Biochemist: The target is a DUF192 domain-containing protein from Coriobacteriales, possibly just one domain of it, and the binder is a 92-residue minibinder.

Target sequence: MVPAEVRVRGPGGERVIDALVVGGFRERLVGLMGDFPPGACPVLAFPACRSLHTVGMGSPVDMAFVGPDGAVALSRRAVPPWRAVSCPGAAWALERVAADAPWPGEGDGVSLCVQTGREAPRDRRGS

Starting binder: MKKLTMREVLKLIFAFIVLVASGGSEKEQQALIQRARDSGNEQLVEAMKKIKKFIKENKNYPLEAEAEKEDEKEVIVKLETKKGTLIVTVKN

The predicted pose of the binder on its target:
């Protein structure tokens, strides 16, 4: 997964959300059910995504679907397990384990800035 | 041919909903329908056909699907848009 910033422009001004871009097929199947560090509650960004589901989740999730114009077309909070949500025309989507923190609302402007080309200390995966 | 548990039926239904709603290929869609046929559950095959029709007829509207009931005897799934609702039931 690739680090990114999600910039959200809404009625209360501009916010930045740290996110991980899901790029691999296996990562897309797993989503929030993947292994993350203890205490991590990442926001996941799914390129070319117009449907999300909560099959296999142990907790509710927040979802946002972003149109090709960069506006949030559909926003749902605290979607329970065993649901699917589809937004025709969405260009990409956001997902997180449901939380009280602000979440993009319908009509908000949203852009994704992927953190690429940066060098970081290598770990076992990097070598 | 292996009979599916109701939990497996529910997972297959949701996999199919997401595949169809995401514009997955007809080949992939038919592969999932064939898995349902191979299970011998005719109600599941009919439910999947109804789901495909509903999603096609509602292709321009946000869609939500929900498992309304699941136990060892049956599953009930609701699909909903602002234009209509489909409820399917699949029994063991």
């Amino acid at each position: 997964m690739v680090p990114a910033e999600v910039r959200v422009r809404g009625p209360g001004g501009e916010r930045v959300i740290d996110a991980l871009v899901v790029g691999g097929f296996r990562e897309r199947l797993v989503g929030l059910m993947g292994d993350f560090p203890p205490g991590a509650c990442p926001v996941l960004a799914f390129p070319a995504c117009r449907s999300l589901h909560t099959v296999g989740m142990g907790s509710p999730v927040d979802m946002a679907f972003v149109g090709p114009d960069g506006a949030v077309a559909l926003s749902r909070r605290a979607v329970p397990p065993w649901r699917a949500v589809s937004c025709p025309g969405a260009a990409w989507a956001l997902e997180r384990v449901a939380a009280d923190a602000p979440w993009p609302g319908e009509g908000d402007g949203v852009s994704l800035c992927v953190q690429t080309g940066r060098e970081a200390p290598r770990d076992r995966r990097g070598s | 041919m292996k009979k599916l548990t109701m939990r497996e039926v529910l997972k297959l239904i949701f996999a199919f909903i997401v595949l169809v709603a995401s514009g997955g290929s007809e080949k992939e869609q038919q592969a999932l329908i064939q898995r349902a046929r191979d299970s011998g559950n005719e109600q599941l095959v009919e439910a999947m056909k109804k789901i495909k029709k509903f999603i096609k007829e509602n292709k321009n509207y946000p869609l939500e699907a929900e498992a309304e009931k699941e136990d060892e005897k049956e599953v009930i799934v609701k699909l909903e848009t602002k234009k209509g609702t489909l409820i399917v039931t699949v029994k063991n």

What is the site like?

Structural biologist: It centres on the target's strand from W82 to S86, with R50, S51, H53 and V55 nearby. The binder's first strand pairs with that strand, and its first helix lies alongside. All structures and outcomes here are computed, not measured, with each effect coming from a model's rating of the predicted interface.

Biochemist: What does P62→W do to the starting design, our reference?

Structural biologist: It is predicted to diminish binding. This loop proline rests against the target's L74 and P88. Tryptophan may be too bulky there, but the variant has no reliable pose to inspect.

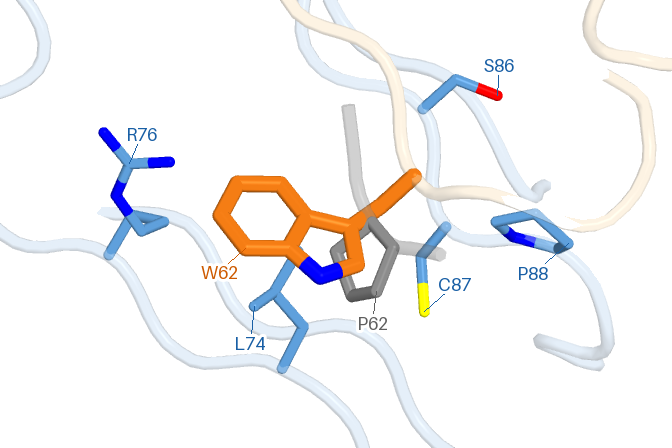
P62→W near the target's L74, R76 and P88, with the old side chain gray, the new one orange and target residues blue. Here and below, any dashes link polar atoms that lie close in one sampled model; some don't hold up in repeat predictions, and the text doesn't count them.

Biochemist: And Y61→M with L63→N?

Structural biologist: That variant is predicted to bind worse. Loop residue Y61 grazes the target's P88, while L63, in the first strand, pairs with and packs against S86. Asparagine suits strands poorly, though without a trustworthy pose neither change can be singled out.

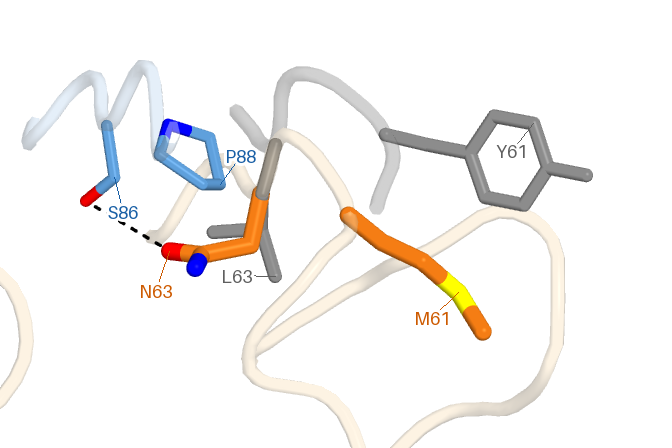
L63→N and Y61→M beside the target's S86 and P88.

Biochemist: What about L10→G, in the first helix?

Structural biologist: It is predicted to boost binding and becomes the reference. Leucine packs against the target's W82, whereas glycine hardly reaches it. The binder's A67 and E70 now meet that ring as K11 leaves it, so the freed space may let W82 settle against the binder's strand.

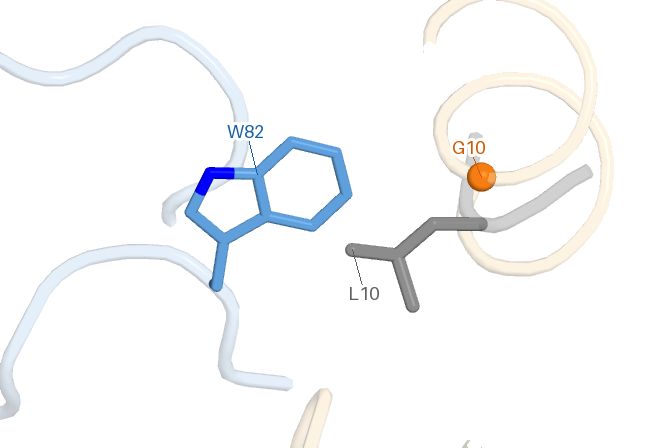
L10→G next to the target's W82.

Biochemist: How does E70→D fare?

Structural biologist: It is predicted to bind worse. This strand glutamate lies against the target's W82. Aspartate keeps the charge but is one methylene shorter and only brushes the ring, suggesting that reach matters.

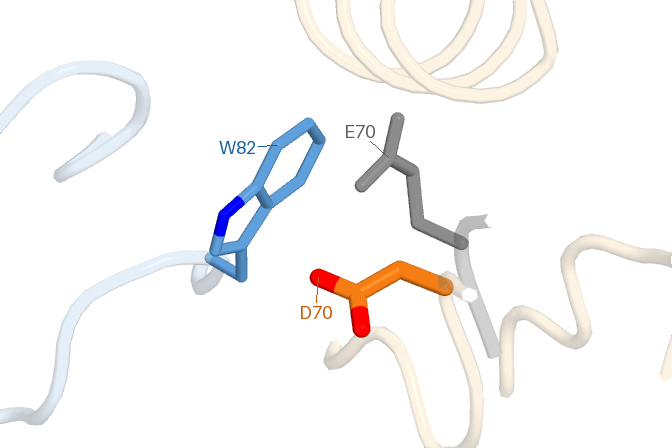
E70→D beside the target's W82.

Biochemist: Suppose E70→D comes with V18→A and A21→N?

Structural biologist: Predicted binding is greatly diminished. In the reference helix, V18 packs on the target's S51 and H53, and A21 skims R50, S51 and S86. No dependable pose emerges. The helix changes probably add to the cost of aspartate, but their shares are unknown.

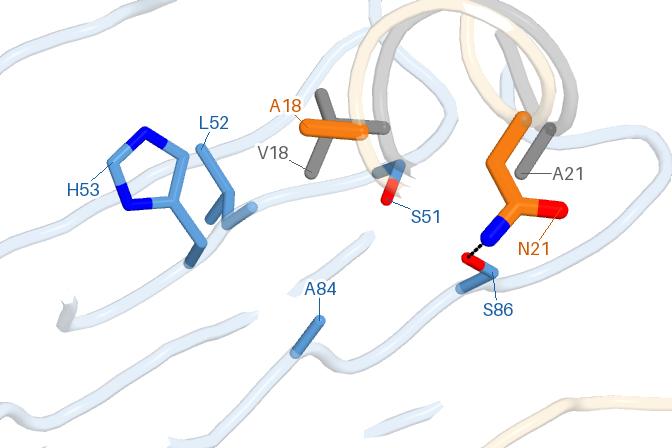
V18→A and A21→N near the target's S51, H53 and S86.

Biochemist: What happens with I17→G, L19→H and E28→K?

Structural biologist: Together they are predicted to boost binding, making a new reference. In the first helix, I17 grazes the target's A84 and L19 its F25, as does E28 from the second helix. None of the replacements keeps a steady contact. The binder's A21 gains a backbone hydrogen bond to R50, but V18 and L63 lose some packing, so the contacts leave the gain largely unexplained.

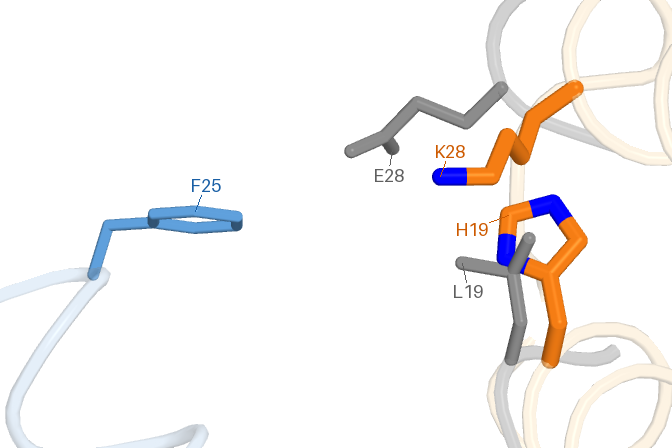
E28→K and L19→H near the target's F25.

Biochemist: And H19→L with S22→N?

Structural biologist: This variant is predicted to bind better and takes over as the reference. Neither residue at 19 touches the target steadily. At helix position 22, serine makes a backbone hydrogen bond to the target's R50, while asparagine bonds to the backbone of both R50 and S51 and packs on S51. Its amide, able to donate and accept hydrogen bonds, plausibly helps, though it isn't tested alone.

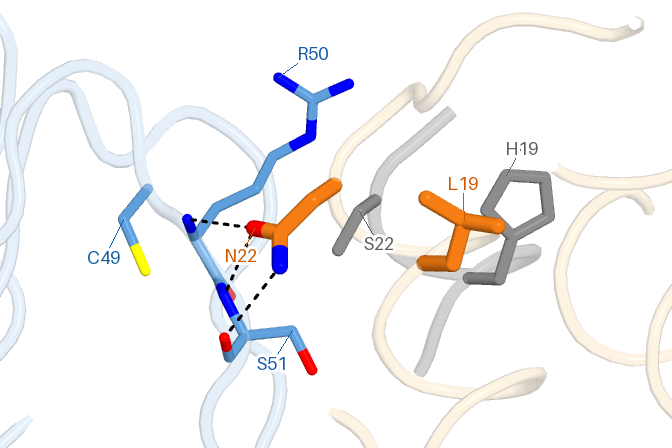
S22→N and H19→L with the target's C49, R50 and S51.

Biochemist: What comes of N22→S with E66→S?

Structural biologist: That pair is predicted to bind far worse. Serine at 22 retains just the backbone bond to the target's R50. On the strand, S66 still touches the target's R83 but, being uncharged, loses glutamate's salt bridge. Either loss could matter.

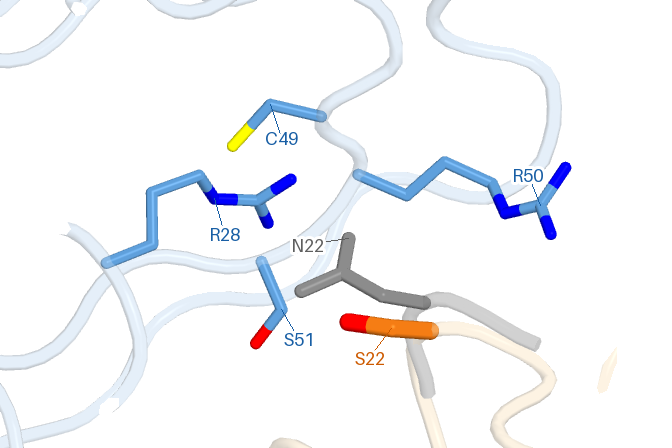
N22→S beside the target's C49, R50 and S51.

Biochemist: How about A21→K and L63→I?

Structural biologist: They are predicted to diminish binding sharply. Lysine keeps the helix's backbone bond to the target's R50 and adds packing on S51 and S86, while isoleucine preserves the strand pairing with S86. The contacts don't account for the drop, although a long, positive side chain near R50 might be unwelcome.

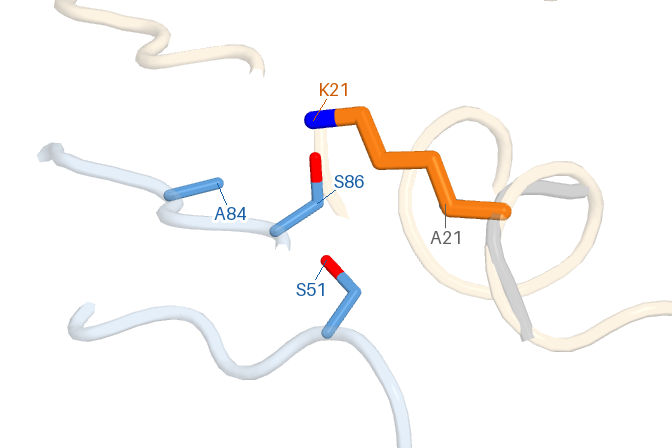
A21→K near the target's S51, A84 and S86.

Biochemist: What of G10→L, V18→I and A67→K together?

Structural biologist: The variant is predicted to bind worse. Leucine again packs on the target's W82, and K67 keeps alanine's strand pairing and packing with it. V18 touches the target's S51, L52 and H53, but the larger isoleucine meets only H53. Extra bulk at 10 or 18 may be responsible.

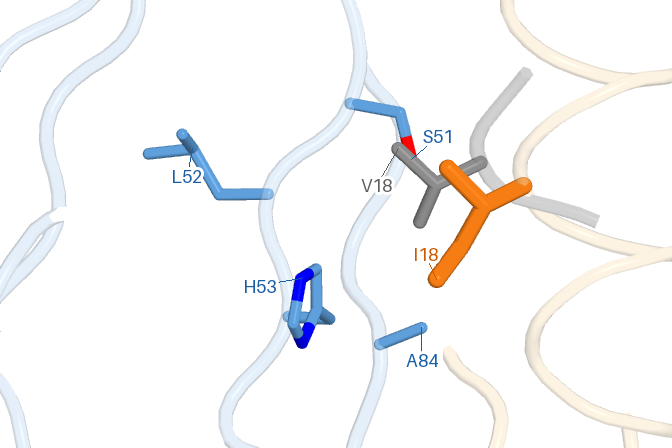
V18→I with the target's S51, L52 and H53.

Biochemist: And F14→Y with A65→S?

Structural biologist: Much worse binding is predicted. From the helix, F14 nestles among the target's V55, W82, R83 and A84. Tyrosine adds contact with H53 and a hydrogen bond to W82's backbone, and strand residue S65 adds one to A84's backbone, while the binder's R7 leaves W82. Burying hydroxyls may cost more than those bonds repay.

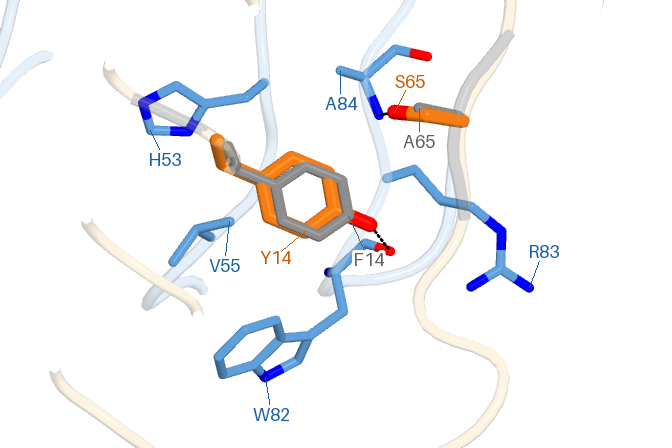
F14→Y and A65→S among the target's H53, V55, W82, R83 and A84.

Biochemist: What do G10→R, F14→L and N60→S do?

Structural biologist: They are predicted to diminish binding. Arginine packs on the target's W82, which loses its packing with the binder's A67 and E70. The smaller L14 no longer reaches A84, and loop position 60 only skims P88 either way. The binder's E68 gains a salt bridge to R83, apparently too little to compensate.

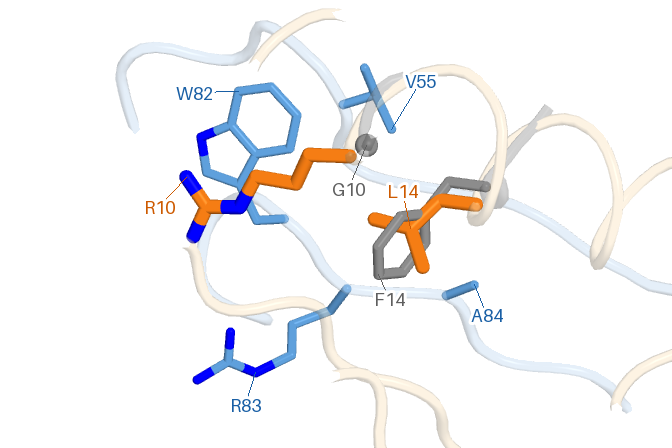
F14→L and G10→R beside the target's V55, W82, R83 and A84.

Biochemist: Then G10→L with N22→S?

Structural biologist: This one is predicted to bind far worse. Leucine returns to the target's W82 and the binder's E70 comes away, while serine gives up asparagine's hold on S51. That fits a preference for space at 10 and an amide at 22.

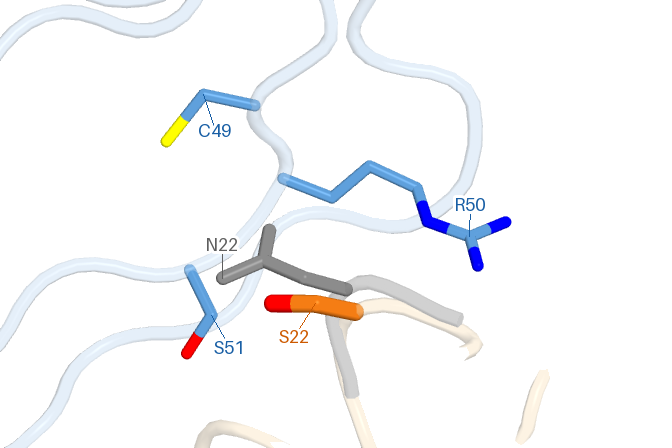
N22→S with the target's C49, R50 and S51.

Biochemist: How do K11→E and A21→R turn out?

Structural biologist: Predicted binding diminishes steeply. Helix position 11 touches the target's V55 with either charge. R21, like lysine there, keeps the bond to R50 and adds packing on S51 and S86. Bulk or positive charge at 21 is again suspect, but the contacts give no clear cause.

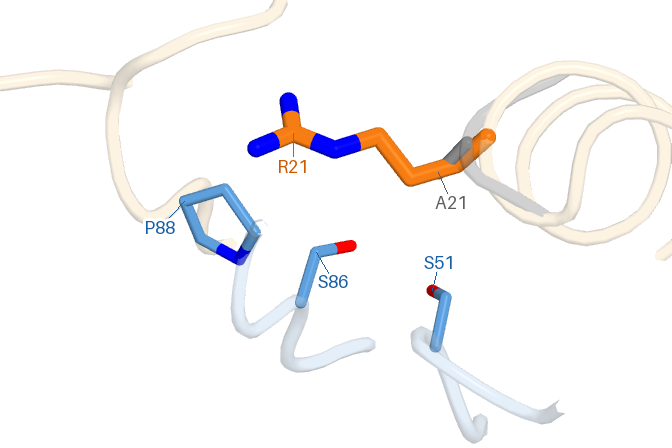
A21→R near the target's S51, S86 and P88.

Biochemist: What about P62→A with E66→L?

Structural biologist: The pair is predicted to bind much worse. Alanine trades proline's contact with the target's P88 for one with L74. Leucine packs on R83 but cannot form a salt bridge. Both variants that remove that bridge fare badly, implicating the charge, though each carries another change.

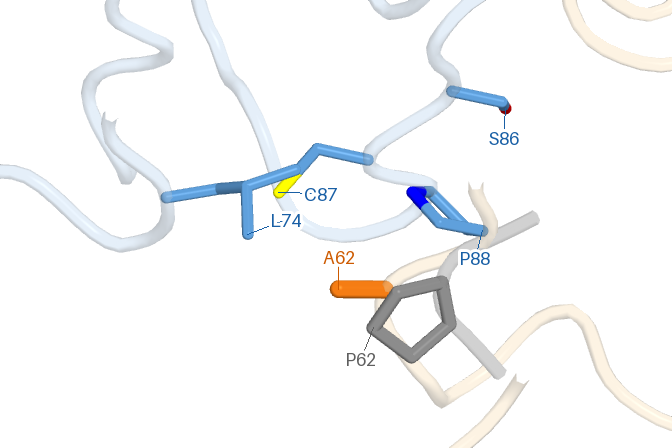
P62→A near the target's L74, S86 and P88.

Biochemist: And K59→M with P62→L?

Structural biologist: These loop changes are predicted to boost binding and are kept. K59 merely grazes the target's P88, whereas M59 packs on R50 and makes a backbone hydrogen bond to it. Removing a positive charge near that arginine may help. L62 swaps packing on P88 for light contacts with L74, R76 and V85 through P88. The binder's N22 gains contact with C49, while A21 loses its bond to R50. Neither change alone can be credited.

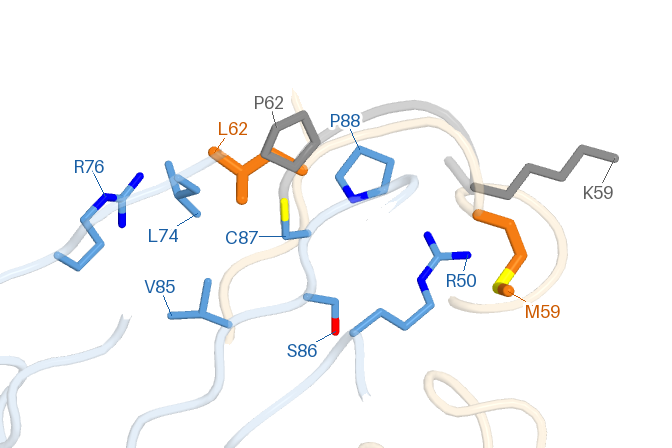
P62→L and K59→M with the target's R50, L74, R76 and V85 through P88.

Biochemist: Which design is best overall?

Structural biologist: That last variant, which has a confidently modelled interface and is predicted to bind far better than the start. It carries L10→G, I17→G, S22→N, E28→K, K59→M and P62→L.

Its sequence is: MKKLTMREVGKLIFAFGVLVANGGSEKKQQALIQRARDSGNEQLVEAMKKIKKFIKENMNYLLEAEAEKEDEKEVIVKLETKKGTLIVTVKN

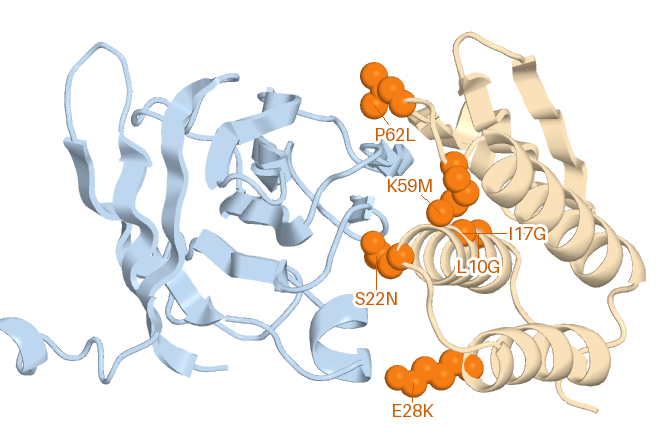
The final complex, with the target pale blue, the binder pale orange and side chains that differ from the start as orange spheres.

Biochemist: So what does this target want from a binder?

Structural biologist: The predictions favor a strand whose positions 63, 65 and 67 pair with the target's S86, A84 and W82, with glutamates at 64 and 66 facing R76 and R83. Around W82, they favor glycine at 10 and glutamate's reach at 70. The helix does best with phenylalanine at 14, compact valine at 18 and asparagine at 22 for the backbone of R50 and S51. Methionine at 59 with leucine at 62 suits the loop.

They disfavor bulk at 10, aspartate at 70 and tryptophan at 62. Less certainly, since these changes come in combinations, they argue against long, positive side chains at 21, added hydroxyls at 14 and 65, and losing the charge at 66.